# Nanobody variants against a DUF1292 domain-containing protein

The target was a DUF1292 domain-containing protein, or possibly one domain of it: MYSYSLLEPGCFYLIQEKEDEPVTLIKITVETDQCLYITQYEDMPVMVWKKKNDPIFDILELLSDDKVKEWEAVYNDSTDAYYEEEDDE

The starting binder was a nanobody (VHH) of 118 residues: EVQLVESGGGLVQPGRSLTLSCAASGFTVSDLVMGWYRQAPGKQRELVAAIEDGEIFYADSVKGRFTISRDNAKNSIYLQMNSLRPEDTALYYCAAYDELSEDGKMYWGQGTQVTVSS

Predicted starting complex, target first:
Amino acid sequence: MYSYSLLEPGCFYLIQEKEDEPVTLIKITVETDQCLYITQYEDMPVMVWKKKNDPIFDILELLSDDKVKEWEAVYNDSTDAYYEEEDDE
Amino acid sequence: EVQLVESGGGLVQPGRSLTLSCAASGFTVSDLVMGWYRQAPGKQRELVAAIEDGEIFYADSVKGRFTISRDNAKNSIYLQMNSLRPEDTALYYCAAYDELSEDGKMYWGQGTQVTVSS
Repeated sequence: MYSYSLLEPGCFYLIQEKEDEPVTLIKITVETDQCLYITQYEDMPVMVWKKKNDPIFDILELLSDDKVKEWEAVYNDSTDAYYEEEDDE
Repeated sequence: EVQLVESGGGLVQPGRSLTLSCAASGFTVSDLVMGWYRQAPGKQRELVAAIEDGEIFYADSVKGRFTISRDNAKNSIYLQMNSLRPEDTALYYCAAYDELSEDGKMYWGQGTQVTVSS
């Protein structure tokens, strides 16, 4: 059992939030004192706040920069018909 | 009942300034993560600025131009928008994240339109 407090802003992770849920790719966008603002990459990006002490069942992988680029190319291609990429940093 | 009511939107010329206000009721703004979000046509809603206690975040696209503030006496937050650009055109929402709730509930205002055009 892990928690969101282990995750760093700017990084992408494959996590399983609960034992009975699928693995999800997330990006940590904002960190405040108690919370993280994250993007969950499902059929469409979903942006939510999480508490740093919220539990995570498993943290499977921290994606390298190369893996992020590879994944972004595939994901953006699959969603390009509907909107611009949400990363406006 | 929780309510968030935005105001201050409008049509302005590029380079001008605008101040958005968000009056909250049913909770205390200092207890929650308060923020401004915007959604331009054909785009996903994005976080513009957030405040939790004394910690403040700004999206890179607005840093140095926008300022979020909180007035606990009026139970309100504000967004001062300076040097406005056409790409700032969007529906702006005030929102609160209730970090004290078990499931992390979000409360949203109805939005106020900001249009930056000549």

The site comprised target strand residues Val30, Glu31, Cys35, Tyr37, Pro45, Met47, Trp49, Lys50 and Lys51, along with loop residues Thr32, Asp33, Gln34 and Asp54. Numbering runs sequentially along each chain and follows no antibody scheme. CDR1, CDR2 and CDR3 are the nanobody's variable loops.

However plausible they seem, the structures and binding effects described here were computed, not measured.

## Round 1: Y97W

Binder Tyr97, in CDR3, was changed to the larger aromatic tryptophan. Its partners were unknown, because the starting design could not be placed reliably on the target. Predicted affinity was lower, and tyrosine stayed. The variant's placement was also uncertain, so contacts offered no explanation.

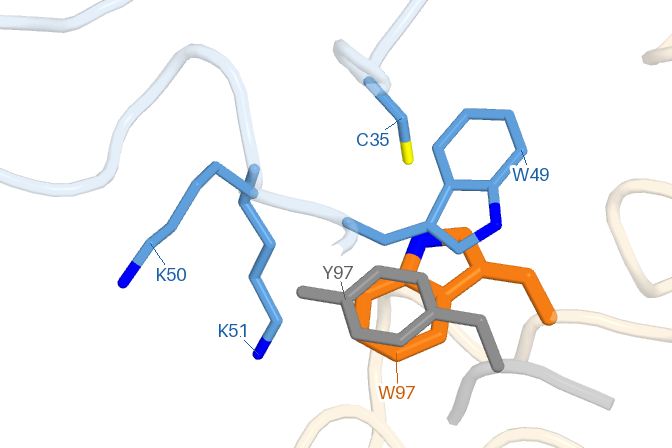
Y97W is shown with target Cys35, Trp49, Lys50 and Lys51, with the old side chain gray, the new one orange and target residues blue. The close-ups each come from a single predicted structure, whose polar contacts are dashed; the discussion ignores those that don't recur across predictions.

## Round 2: F57R

In the binder's CDR2, Phe57, whose contacts were unknown, became a long, positively charged arginine. The change was expected to reduce affinity and was dropped. No dependable model of the complex emerged to show why.

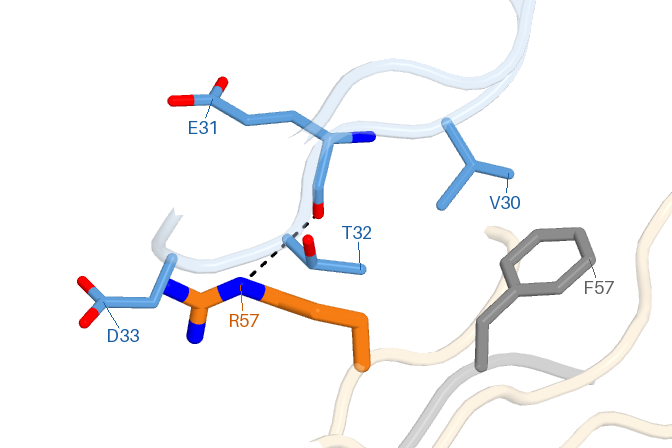
F57R is shown with target Val30, Glu31, Thr32 and Asp33.

## Round 3: Y97I

Branched, aliphatic isoleucine replaced binder Tyr97, still without known partners. This variant was expected to be a weaker binder than the start. Losing the ring or its hydroxyl may have mattered, but the binding geometry remained unresolved.

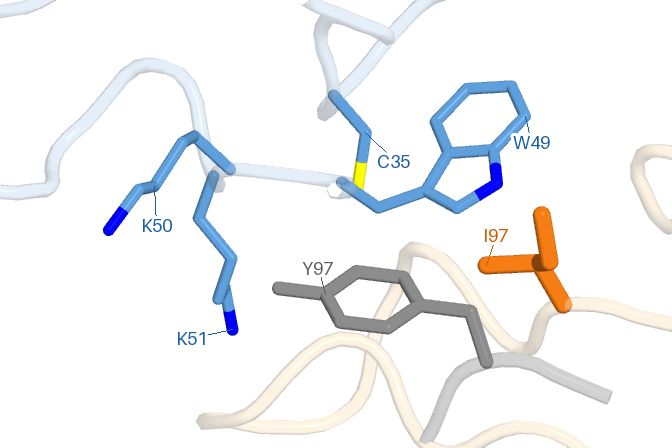
Y97I is shown with target Cys35, Trp49, Lys50 and Lys51.

## Round 4: V33F

Binder Val33, a CDR1 residue with no established contacts, was enlarged to phenylalanine. This was predicted to be damaging, and valine remained. The ring may have needed more room than was available, though the complex was too uncertain to tell.

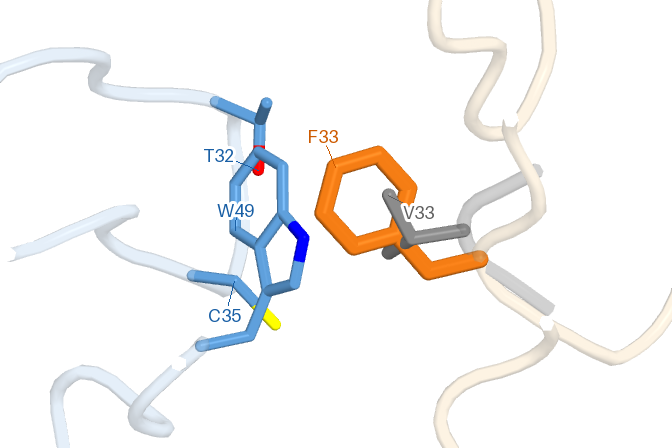
V33F is shown with target Thr32, Cys35 and Trp49.

## Round 5: F57L

Leucine kept the hydrophobic character of binder Phe57, whose partners were undefined, while removing its ring. Predicted affinity was lower than for the start, which stayed in place. Without a trustworthy binding orientation, the cause could not be traced.

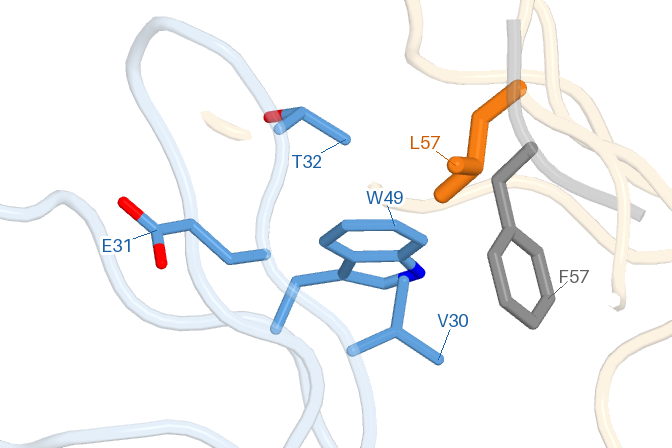
F57L is shown with target Val30, Glu31, Thr32 and Trp49.

## Round 6: Y97D

Binder Tyr97, its contacts still undetermined, was exchanged for a short, negatively charged aspartate. The change was expected to reduce affinity and was not kept. Again the structure gave no reliable explanation, but tyrosine had now outranked three chemically different substitutes.

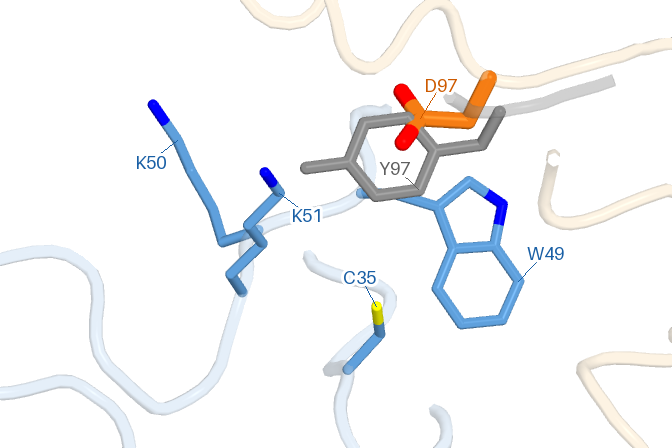
Y97D is shown with target Cys35, Trp49, Lys50 and Lys51.

## Round 7: E102Q

In the binder's CDR3, Glu102, with no known partners, became glutamine, which has a similar shape but no charge. Predicted affinity was about the same, and the start remained the best design so far. The variant's contacts were uncertain too, but this charge seemed to matter little.

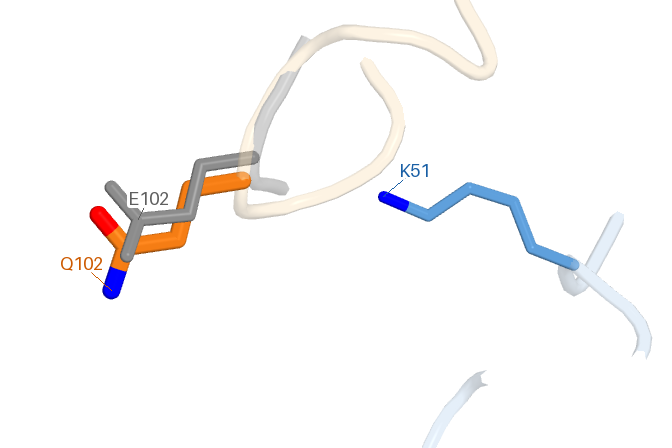
E102Q is shown with target Lys51.

## Round 8: F57V

Binder Phe57, still without assigned contacts, was changed to the smaller, branched valine. This was predicted to be advantageous and was carried forward. The complex could now be modelled with confidence, and Val57 lay against target Val30 and Thr32. A compact side chain probably fitted this surface more easily than phenylalanine, leucine or arginine, all of which reach farther.

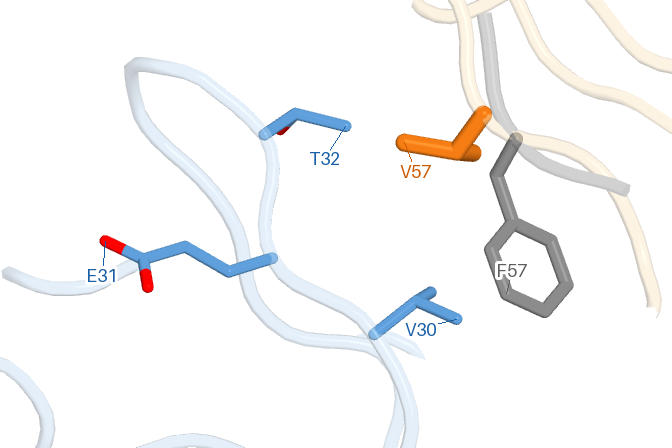
F57V is shown with target Val30, Glu31 and Thr32.

## Round 9: D53G

Glycine replaced binder Asp53, a CDR2 residue that made no consistent contact with the target. Predicted affinity was higher, and the change joined F57V. Gly53 had no stable partner either, but binder Val33 now met target Cys35, and binder Tyr97 met target Lys51. The effect was presumably indirect: glycine may have let the loop settle differently, or removing a negative charge may have eased the approach to an acidic target.

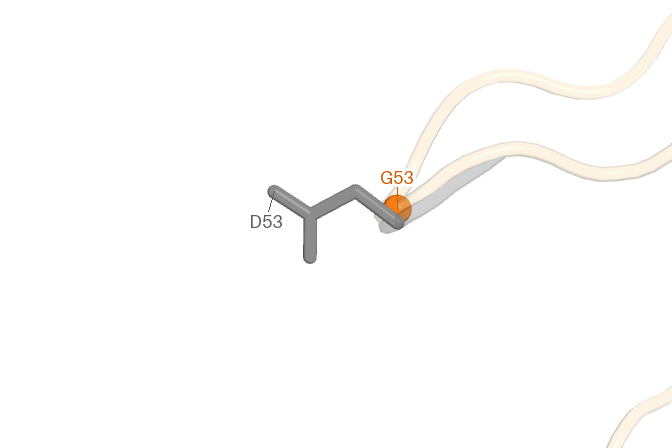
D53G is shown with no target residue close enough to be drawn.

## Round 10: E55S

Binder Glu55, in CDR2, rested against target Asp33, bringing like charges together. It was changed to serine. The variant was expected to be a stronger binder and became the best design so far. Ser55 sat against target Thr32 instead, and the small, neutral side chain probably helped by relieving repulsion.

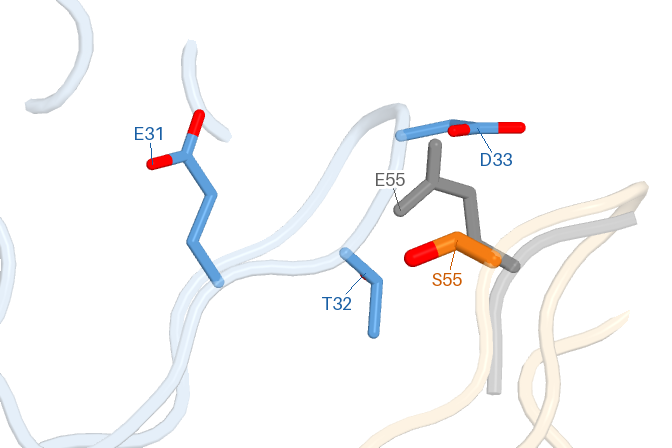
E55S is shown with target Glu31, Thr32 and Asp33.

## Round 11: Y97D

Aspartate again replaced binder Tyr97, which by now touched target Cys35, Trp49 and Lys51. Predicted affinity was far lower, so tyrosine stayed.

Asp97 retained only target Trp49. Binder Gln44 and Ser101 lost their respective hydrogen bonds to target Pro45 and Lys51, and binder Glu99 left target Cys35. Binder Met106 gained contact with target Trp49, while binder Ser55 and the negatively charged Glu52 approached target Asp33. Swapping a broad ring for a small charged group apparently disturbed much of the interface.

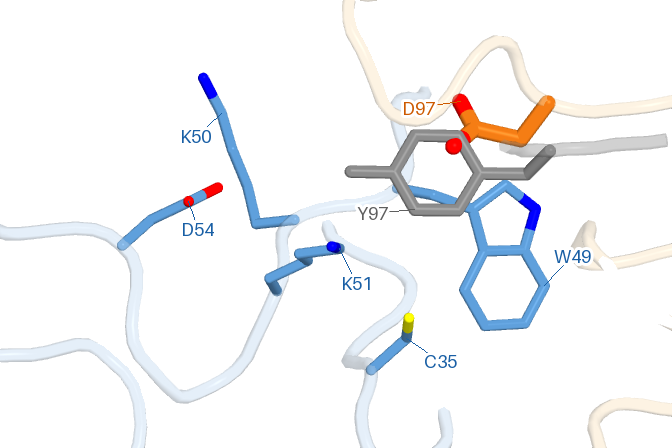
Y97D is shown with target Cys35, Trp49, Lys51 and Asp54.

## Round 12: E52N

Binder Glu52, in CDR2, became the shorter, neutral asparagine. The glutamate had lain along target Thr32, Asp33 and Gln34, hydrogen bonding to Thr32 and to the backbone of Asp33 and Gln34. The change was predicted to be highly damaging and was discarded.

Asn52 kept only the interactions with Thr32, although binder Ser55 gained hydrogen bonds to target Asp33. Glutamate's reach probably mattered, as did its carboxylate, a good acceptor for backbone NH groups.

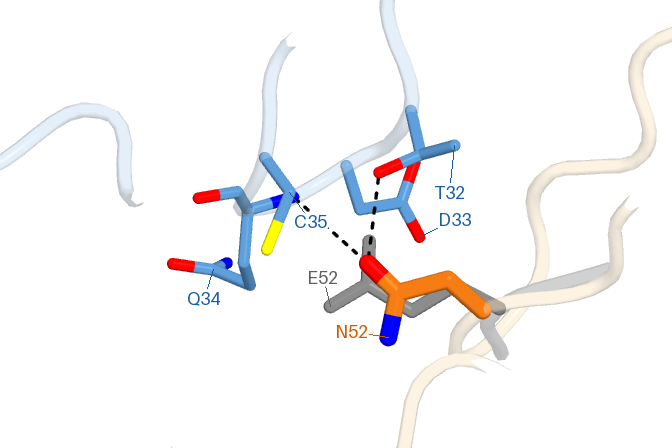
E52N is shown with target Thr32, Asp33, Gln34 and Cys35.

## Round 13: E99F

Phenylalanine replaced binder Glu99, a CDR3 residue in contact with target Cys35 and Lys51. The change was expected to enhance affinity and was kept alongside F57V, D53G and E55S.

Phe99 held those contacts and also reached target Gln34. Binder Ser55 gained hydrogen bonds to the side chain and backbone of target Asp33, although binder Glu52 now had that residue's like charge nearby. A nonpolar side chain may have covered target Cys35 and the hydrocarbon stem of Lys51 better than glutamate did.

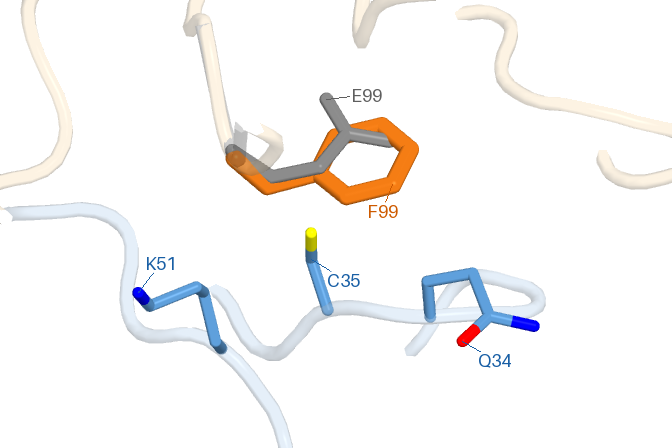
E99F is shown with target Gln34, Cys35 and Lys51.

## Round 14: Y97R

Binder Tyr97, now lying against target Cys35 and Trp49, was changed to arginine. The result was expected to be a much weaker binder and was set aside. Arg97 touched target Trp49 and hydrogen bonded to its backbone, but lost Cys35. Among other shifts, binder Phe99 parted from target Gln34. The new hydrogen bond apparently could not make up for the fit of the ring.

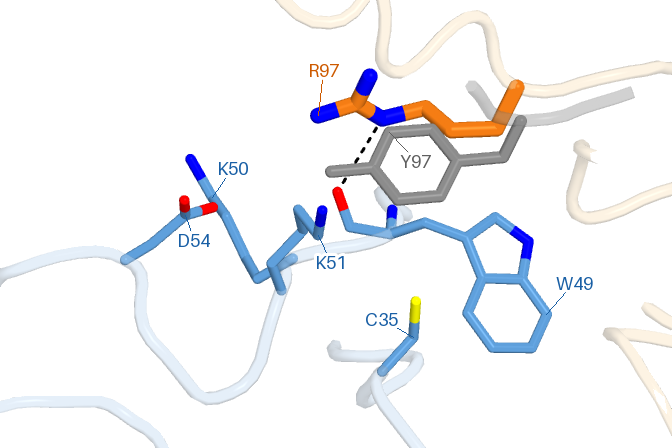
Y97R is shown with target Cys35, Trp49, Lys51 and Asp54.

## Round 15: F99M

Flexible methionine took the place of binder Phe99, which touched target Gln34, Cys35 and Lys51. This was predicted to be tolerated, with little change in affinity, and phenylalanine was retained. Met99 reached the same residues, suggesting that nonpolar bulk mattered more here than aromaticity.

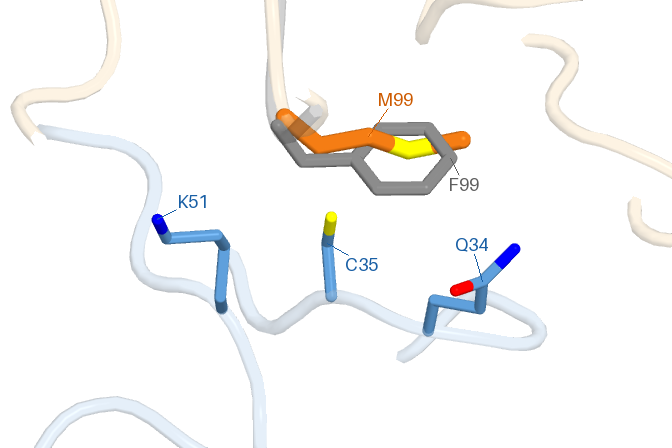
F99M is shown with target Gln34, Cys35 and Lys51.

## Round 16: E52G

Glycine removed the side chain of binder Glu52, which hydrogen bonded along the target loop from Thr32 to Gln34 while sitting near the charge of Asp33. Predicted affinity was lower, and glutamate stayed. Gly52 only grazed target Thr32 and Asp33. The lost hydrogen bonds and packing probably outweighed any relief from repulsion.

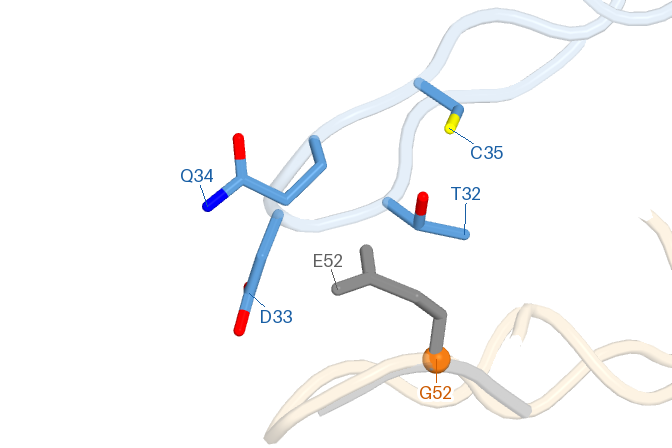
E52G is shown with target Thr32, Asp33, Gln34 and Cys35.

## Round 17: V57N

Binder Val57, in contact with target Val30, became the compact but polar asparagine. Predicted affinity was essentially unchanged, so valine remained. Asn57 still touched Val30 and added a hydrogen bond to the backbone of target Glu31, while binder framework residue Leu47 lost contact with target Trp49. The gain and loss may have cancelled.

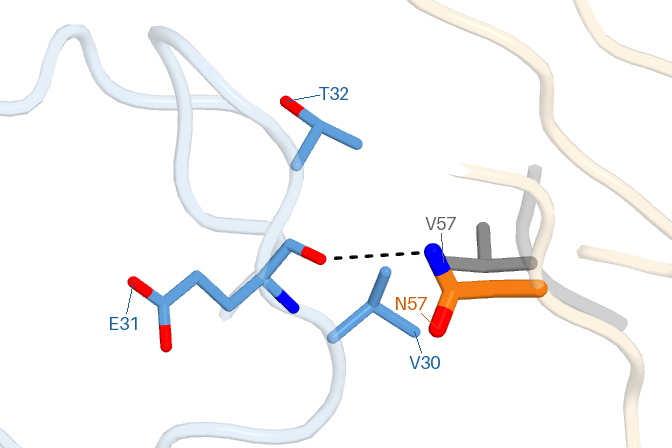
V57N is shown with target Val30, Glu31 and Thr32.

## Round 18: Y97M

Methionine, nonpolar but without a ring, replaced binder Tyr97 beside target Cys35 and Trp49. The change was expected to reduce affinity sharply and was dropped. Met97 kept Trp49 but lost Cys35, as aspartate and arginine had. Hydrophobicity alone seemed insufficient, and tyrosine's shape probably allowed it to bridge these target residues.

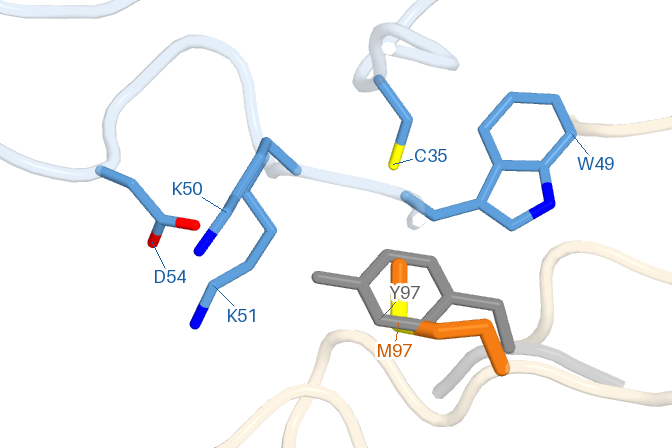
Y97M is shown with target Cys35, Trp49, Lys51 and Asp54.

## Round 19: V57A

Binder Val57, next to target Val30, was trimmed to alanine. The variant was expected to bind about as well and did not displace the best design so far. Ala57 still reached Val30, which binder Leu47 now touched too. This fitted the idea that the position accepted compact side chains of differing chemistry.

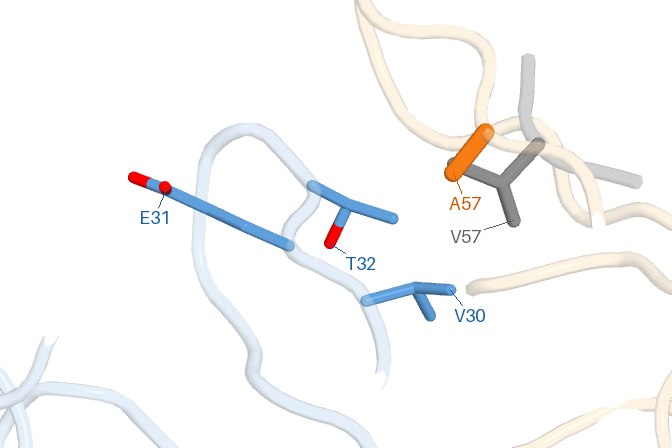
V57A is shown with target Val30, Glu31 and Thr32.

## The resulting design

The best design overall came from round 13 and combined D53G, E55S, F57V and E99F. Its predicted affinity was far higher than that of the start, and its interface was modelled with confidence.

Its sequence was: EVQLVESGGGLVQPGRSLTLSCAASGFTVSDLVMGWYRQAPGKQRELVAAIEGGSIVYADSVKGRFTISRDNAKNSIYLQMNSLRPEDTALYYCAAYDFLSEDGKMYWGQGTQVTVSS

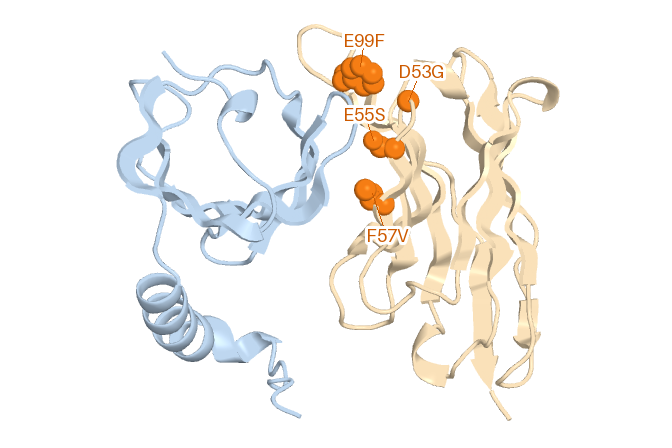
The whole final complex is shown with the target pale blue, the binder pale orange and side chains that differ from the start as orange spheres.

## What this target wants from a binder

The predictions favored a binder that covered target Cys35 and Trp49 while hydrogen bonding to the target loop from Thr32 to Gln34. Binder Tyr97 was central to the first task, and no substitute matched it. Binder Glu52 served the second, where a long hydrogen-bond acceptor appeared worthwhile despite a nearby like charge.

Around these anchors, the predictions favored nonpolar bulk at binder position 99 (phenylalanine or methionine), a compact residue at 57 (valine, asparagine or alanine), small, neutral serine at 55 and glycine at 53. Binder Val33, Tyr37, Leu47, Ala50 and Met106 also surrounded target Trp49, and binder Gln44 reached target Pro45 and Met47, though of these only Val33 was varied.

In the binder, the predictions argued against replacing Tyr97, shortening Glu52, putting phenylalanine at 33, using longer side chains at 57, and leaving acidic residues at 53, 55 or 99.